# Editing a minibinder against a Nocardioides NYN domain-containing protein

Target, the NYN domain-containing protein: MATRPPRHTHRTHAATINRRRYTTGRRLVVVDIENLIGGAVLHHTEALWARRRLTQVRAVTETDQVVIGTSHIGLIHVGTAWTHQRYVVGSGPDGADLALLEVLAEDLPTKYDEVVLASGDGIFTDAVAALCAAGVRVHVVAVRNRLSRRLRLVASQITLLDQPYDAAAISASA

Starting binder: MSSQEALDEVLELISEIDIKIVKNEGLSKKKRKEFNKVIKDLEKAFFTEDGYFPDVEDEELFKSLAKKLKKILK

Computed backbone of the complex, before any changes:
């Protein structure tokens, strides 16, 4: 009930501007796949695993817009497992993270009511805090042991993945 | 099916080479350069200007790439 209307936070006129930001009803899903895997994506099946897990927990649905960040070494594996999505590619050890930070710095509050961040990396903490301050709800989805404490403190909602990726399980069908 | 099978083979070969590179095992400078060129050509073919990765069904391309990758692994 109260969540459907724009926030009436400070009376009508300020709420009118904020209402535009909240009336889209759309979600952006921002995926830091290397954080979910625990390293560079070296096998196509690692990317399939990540897609399946995020789909299972409803972090990604068919109506969501999705942006996936990866390094160059993983691009082919991720792109062929997760087609029809937007990719940002970064070079170097933190290049994918920096590319995703640029996505999070876009004018998201005018387009989305919610951002799902599939990463536990603390590098995203300030960006998440800024989105929340701008009225965007940020749902963090992360592997339990890869969720930074700082990121946990600023997220609007947390979903923990109960099983981390296991390299030995790539070839298994489970 | 045959296009997907050819792509799957390419992906397996790329995985084998990526693993060798990450572990610093058994690839000469020359073979690394050849691999990097294959990857660049593949990225140009698949990665759009808008940053999207579309479906590609090109069995002959994938068979050609698999041959190149097998030579690199040899």
């Amino acid at each position: 009930m109260a969540t459907r209307p724009p926030r009436h936070t400070h009376r009508t006129h300020a709420a009118t501007i904020n209402r535009r930001r909240y009336t889209t009803g759309r979600r952006l899903v921002v995926v830091d796949i290397e954080n979910l895997i625990g390293g560079a994506v070296l096998h196509h099946t690692e990317a399939l695993w990540a897609r399946r897990r995020l789909t299972q927990v409803r972090a990604v649905t068919e109506t969501d817009q999705v942006v996936i960040g990866t390094s160059h070494i993983g691009l082919i594996h991720v792109g062929t497992a997760w087609t029809h999505q937007r990719y940002v590619v970064g070079s170097g050890p933190d290049g994918a993270d920096l590319a995703l930070l640029e996505v999070l710095a876009e004018d998201l509050p005018t387009k989305y009511d919610e951002v799902v961040l599939a990463s536990g990396d603390g590098i995203f903490t300030d960006a998440v805090a800024a989105l929340c301050a701008a009225g965007v709800r940020v749902h963090v989805v992360a592997v339990r042991n890869r969720l930074s404490r700082r990121l946990r403190l600023v997220a609007s909602q947390i979903t923990l993945l109960d099983q981390p990726y296991d390299a030995a399980a790539i070839s298994a069908s489970a | 099916m045959s296009s997907q099978e050819a792509l799957d083979e390419v992906l397996e070969l790329i995985s084998e080479i990526d693993i060798k590179i990450v572990k610093n095992e058994g690839l000469s400078k020359k073979k690394r350069k050849e691999f990097n060129k294959v990857i660049k050509d593949l990225e140009k073919a698949f990665f759009t200007e808008d940053g999207y990765f579309p479906d590609v069904e090109d069995e002959e391309l994938f068979k050609s790439l698999a041959k190149k990758l097998k030579k690199i692994l040899k």

Nothing here was measured; all structures and outcomes are computed predictions.

## The binder's helices and edge strand

Problem: This mutant combines I19→L, F46→Y and Y52→F. Binder I19 grazes target L42, F46 rests on target T80, and Y52 lies against target Q85 and R86. Does the target gain a stronger predicted partner?

Solution: No, a far weaker one is predicted, with no reliable placement on the target. The three edits' effects cannot be separated.

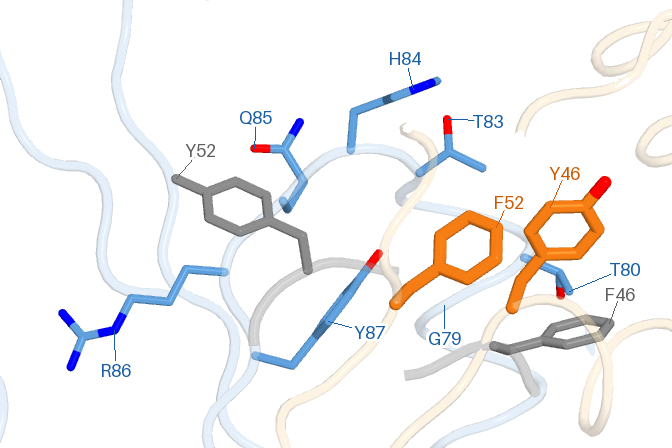
Y52→F and F46→Y near target T80, Q85 and R86, with old side chains gray, new ones orange and target residues blue. These views use one predicted model apiece and draw its polar contacts as dashes; the discussion ignores those that don't recur across predictions.

Problem: Binder S15 hydrogen-bonds to the backbone of target L42 and touches target H43. Does S15→E help or harm predicted binding?

Solution: It harms it greatly, leaving no dependable pose. Glutamate is longer and cannot donate a hydrogen bond, so it probably cannot stand in for the small hydroxyl.

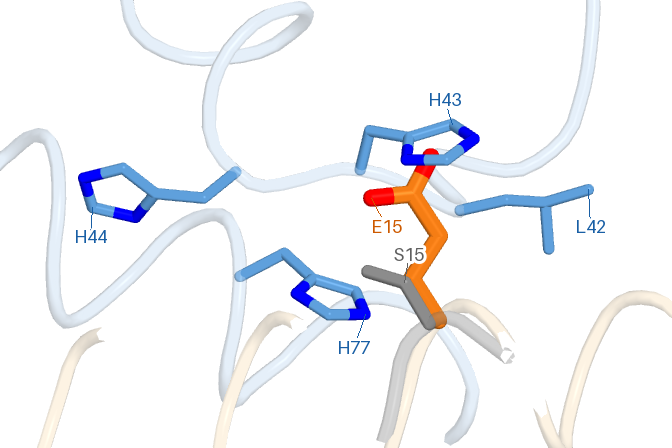
S15→E overlaid on the parent pose, near target L42, H43 and H77.

Problem: Binder S15 and I19 meet target L42, while G51 pairs backbones with target Y87. Are S15→Y, I19→M and G51→E together harmful or helpful?

Solution: Very harmful, apparently: no convincing complex is predicted. Tyrosine may crowd the serine's site, though the other edits could be responsible.

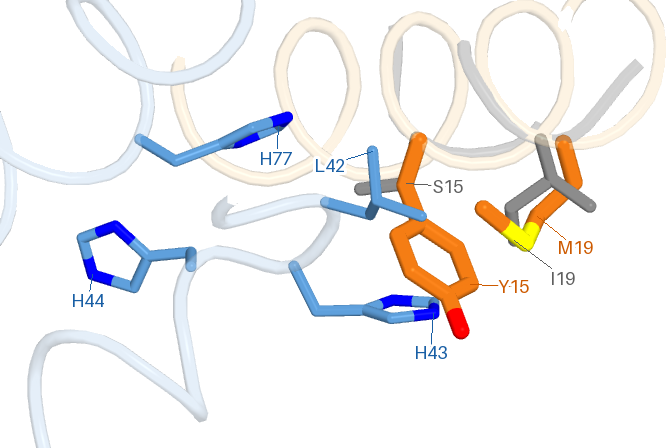
S15→Y and I19→M overlaid on the parent pose, near target L42 and H43.

Problem: The binder's own L42 sits against target I76. Could L42→R make a stronger partner than the parent sequence?

Solution: No, a much weaker one is expected, without a settled pose. A charge is probably costly against this nonpolar isoleucine.

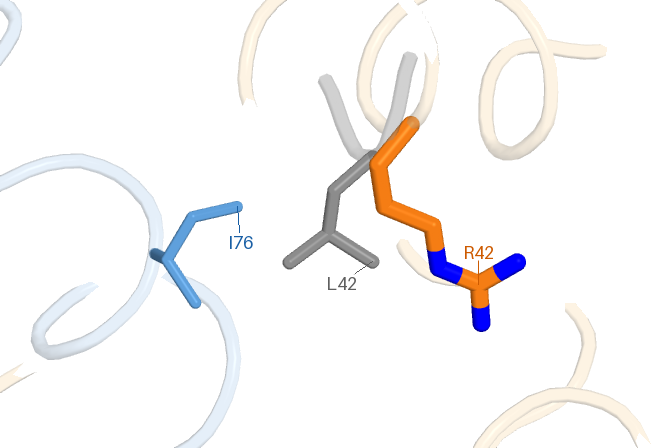
Binder L42→R overlaid on the parent pose, beside target I76.

Problem: Binder L11 contacts target H44 and T80. Plainly, does L11→Y help or harm?

Solution: It severely harms predicted binding, and placement becomes uncertain. The aromatic ring may be too large for this space.

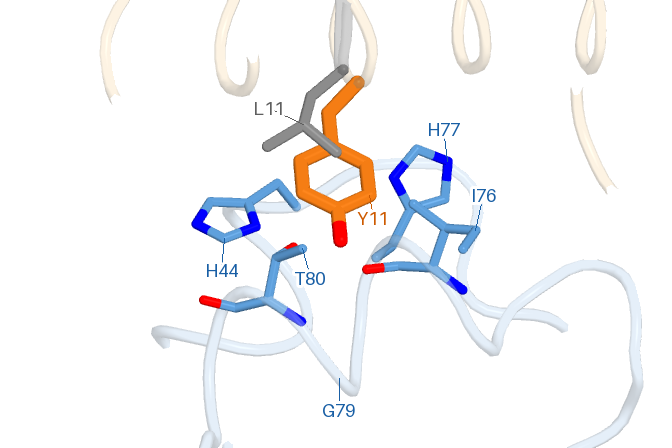
L11→Y overlaid on the parent pose, near target H44 and T80.

Problem: Binder F47 covers target L75, Y87 and V89. Is F47→R harmful or helpful?

Solution: Very harmful in the prediction, which finds no trustworthy arrangement. This hydrophobic patch probably cannot compensate for stripping water from arginine.

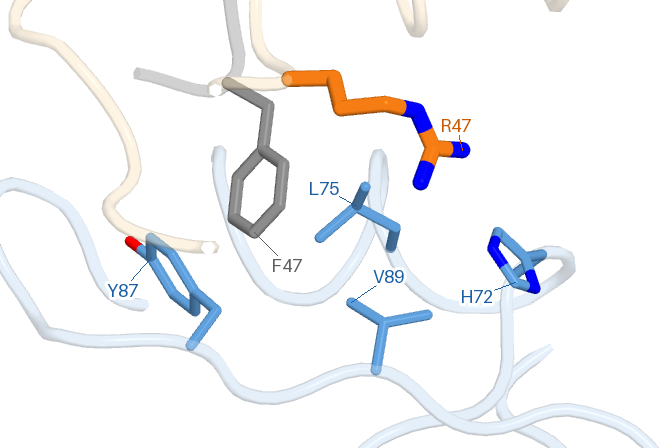
F47→R near target L75, Y87 and V89.

Problem: Binder S15 bonds to target L42, and Y52 touches target Q85 and R86. Binder F53 nestles among target L75, I76, G79, T80 and Y87, pairing backbones with H84 and Q85. Do S15→H, Y52→L and F53→M give a stronger partner?

Solution: No, a far weaker one is predicted, with no clear pose. Losing the well-surrounded F53 ring is a plausible cause, but that edit is not isolated.

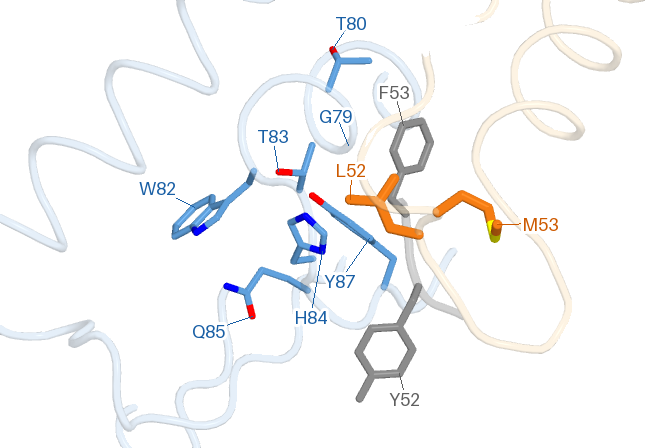
F53→M and Y52→L overlaid on the parent pose, near target G79, T80, Q85 and Y87.

## The rim near target L42

Problem: Binder I19 only brushes target L42. Does I19→V help or harm?

Solution: It harms predicted binding greatly, and no reliable pose remains. So faint a contact does not explain this cost for one lost carbon.

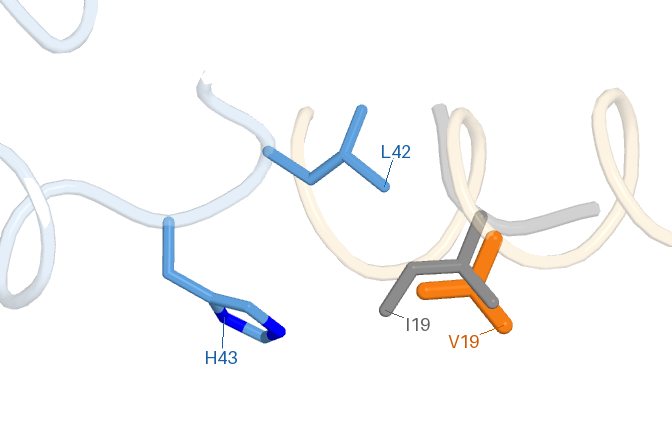
I19→V overlaid on the parent pose, near target L42 and H43.

Problem: I19→N puts a polar amide at that same light contact with target L42. Is it harmful or helpful?

Solution: Very harmful, apparently, with the predicted placement unresolved. Again, the contacts offer no explanation.

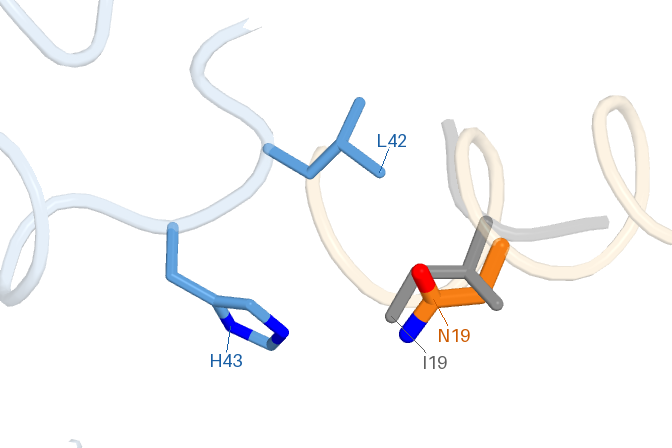
I19→N overlaid on the parent pose, near target L42 and H43.

## Around the target's H72 helix and neighbouring strand

Problem: Binder I39 has no lasting contact with the target. Does I39→R make a stronger partner than the parent sequence?

Solution: Yes, a stronger one is predicted, and this mutant becomes the parent sequence. R39 lies against target H72 and hydrogen-bonds to its backbone, suggesting that arginine's reach and donor groups add an anchor. Binder E43 also bonds to H72, Y52 reaches target H84, and S15 replaces D18 in bonding to target H77. Binder L11 loses target T80, and S15 loses target H43.

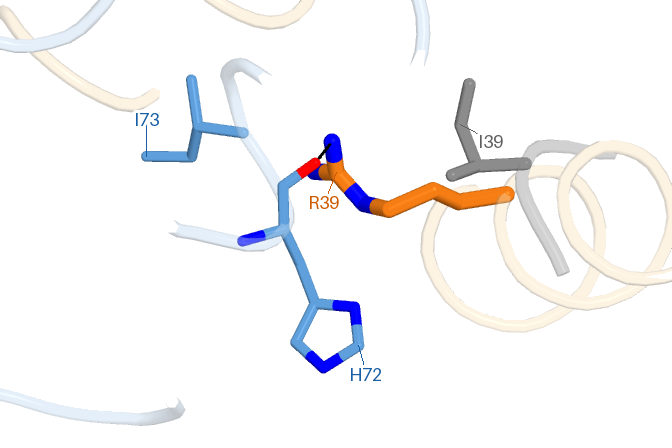
I39→R beside target H72 and I73.

Problem: Binder L42 still rests on target I76. Does L42→K help or harm?

Solution: It badly harms modelled binding, leaving no credible pose. As with arginine, positive charge seems unsuited to this contact.

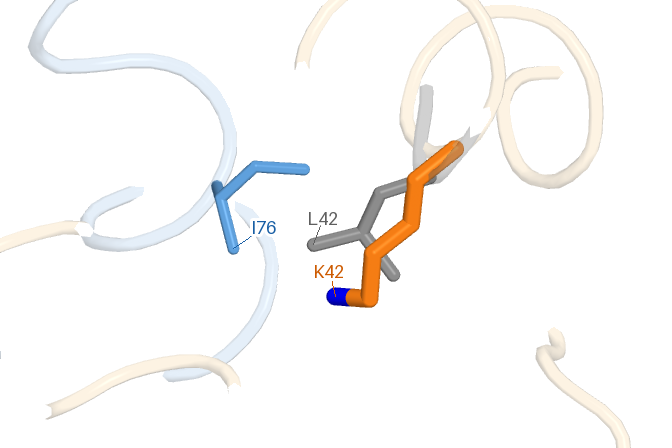
Binder L42→K overlaid on the parent pose, beside target I76.

Problem: Binder I14 contacts target I76 and H77, R39 bonds to target H72, and D50 skims target R86. Are I14→L, R39→L and D50→E together harmful or helpful?

Solution: Very harmful, apparently: the prediction settles on no pose. Leucine cannot make arginine's hydrogen bond, but the two conservative edits may also matter.

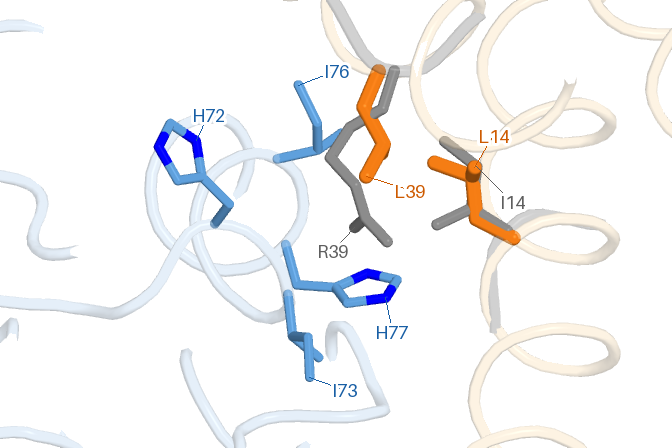
R39→L and I14→L overlaid on the parent pose, near target H72, I76 and H77.

Problem: Binder G51 now sits loosely beside target Q85, R86 and Y87. Does G51→Y give the target a stronger partner?

Solution: No, a weaker one is predicted. Y51 meets target R86, L11 regains target T80, and E12 bonds to target H43. However, S15 loses its bond to target H77, while R39's packing and E43's bond at target H72 disappear. Accommodating the ring may disturb these anchors.

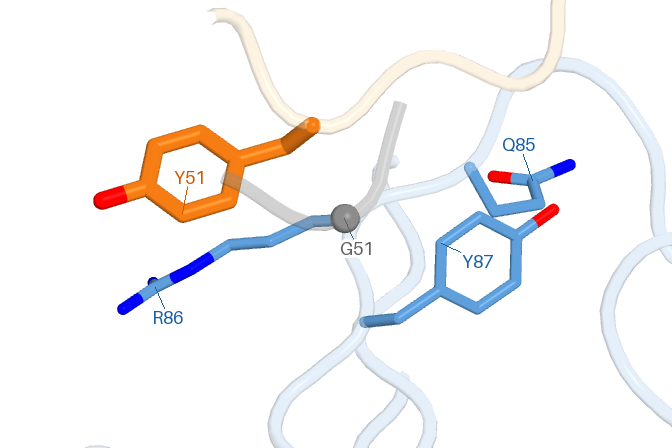
G51→Y beside target Q85, R86 and Y87.

Problem: L42→M replaces the binder leucine facing target I76. Plainly, does it help or harm?

Solution: It helps predicted binding greatly and joins R39 in the parent sequence. M42 still contacts I76, while R39 loses its bond to target H72. The contacts alone do not explain the gain; methionine may fit more flexibly than leucine while avoiding the charge of lysine or arginine.

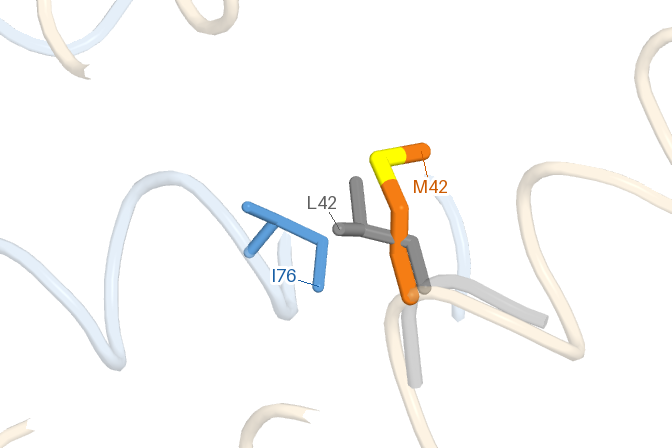
Binder L42→M beside target I76.

## The binder's first helix and loops

Problem: Binder D18 leans on target I73. Is D18→S harmful or helpful?

Solution: Very harmful, according to the prediction. The binder shifts, S18 meets target L75 and I76, and E43 loses its bond to target H72. Aspartate may help hold the helix in register.

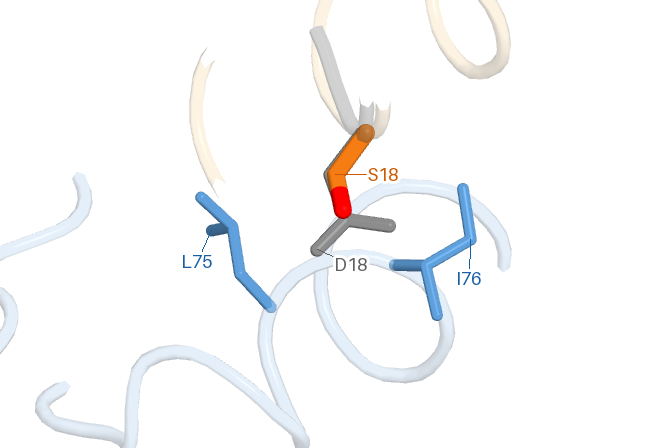
D18→S near target L75 and I76, with the parent overlaid on the mutant's pose.

Problem: Binder L11 now touches target H44 and H77. Could L11→I make a stronger partner than the parent sequence?

Solution: No, a far weaker one is expected. I11 touches target H44 and T80, and binder E12 and S15 gain contacts with target H43, but S15 loses its bond to target H77. Taken with the tyrosine mutant, this suggests that leucine's particular shape matters.

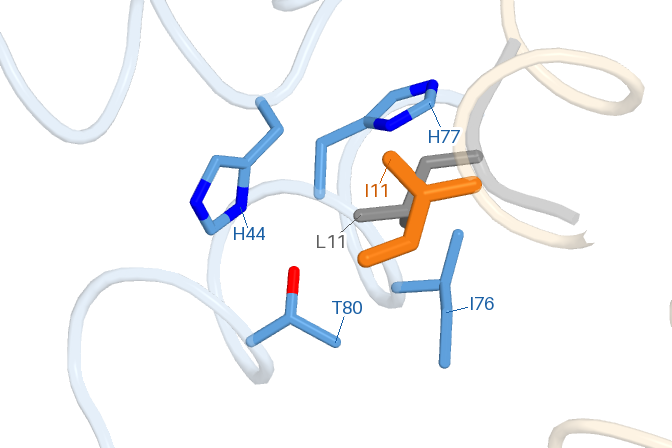
L11→I near target H44, H77 and T80.

Problem: Binder I19 now rests on target L42, F47 contacts target L75, G79 and Y87, and D55 grazes target T83 and H84. Do I19→T, F47→L and D55→L together help or harm?

Solution: They help predicted binding, and all three are kept. Each makes only light contact: T19 with target L42 and H43, L47 with target L75, Y87 and V89, and L55 with target T83 and H84. Binder R39 and F53 regain bonds to the backbones of target H72 and Q85, respectively, so the benefit may be indirect. No single edit can be credited. Leucine, unlike arginine, keeps position 47 nonpolar, but why threonine is tolerated at 19 when valine and asparagine earlier were not is unclear.

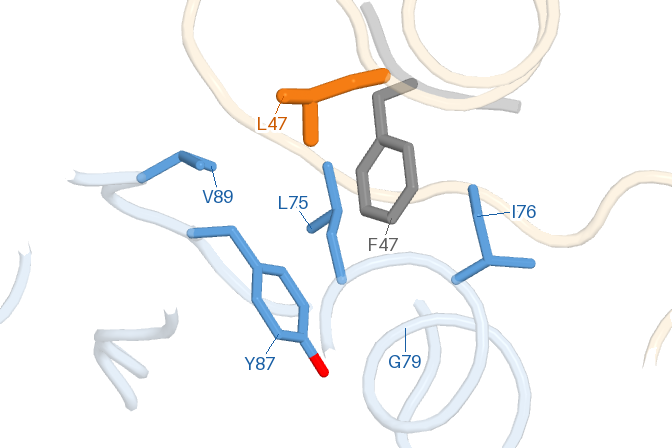
F47→L near target L75, Y87 and V89.

## The whole interface

The best design carries I19→T, I39→R, L42→M, F47→L and D55→L, and is predicted to bind far better than the starting binder.

Its sequence: MSSQEALDEVLELISEIDTKIVKNEGLSKKKRKEFNKVRKDMEKAFLTEDGYFPLVEDEELFKSLAKKLKKILK

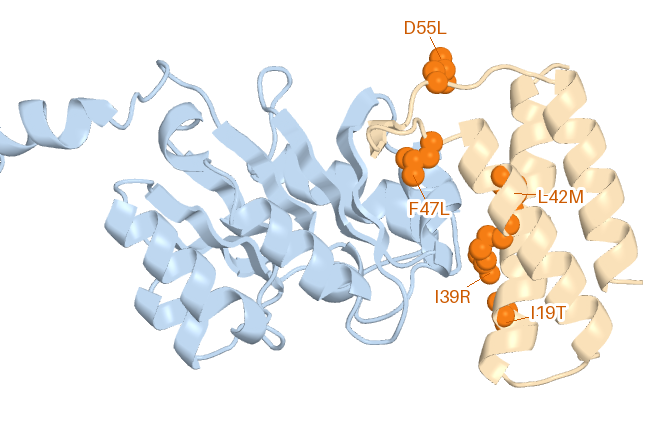
The final complex, with the target pale blue, the binder pale orange and side chains that differ from the start as orange spheres.

The predictions favor nonpolar cover over the target helix around I76. Binder M42 has the clearest support, and leucine is preferred at 11. Binder I14, F46 and F53 complete this surface, although none is edited alone. Backbone hydrogen bonds from binder G51 and F53 secure the target's neighbouring strand.

Around that core, they favor polar anchors: arginine at binder 39, working with E43 at target H72; a small hydroxyl at 15 for target L42 and H77; and aspartate at 18 beside target I73. They disfavor positive charge at binder 42 or 47, tyrosine or isoleucine at 11, glutamate at 15, serine at 18 and a bulky ring at 51. Binder position 19 calls for caution, since even a small edit at that light contact can undo the predicted complex.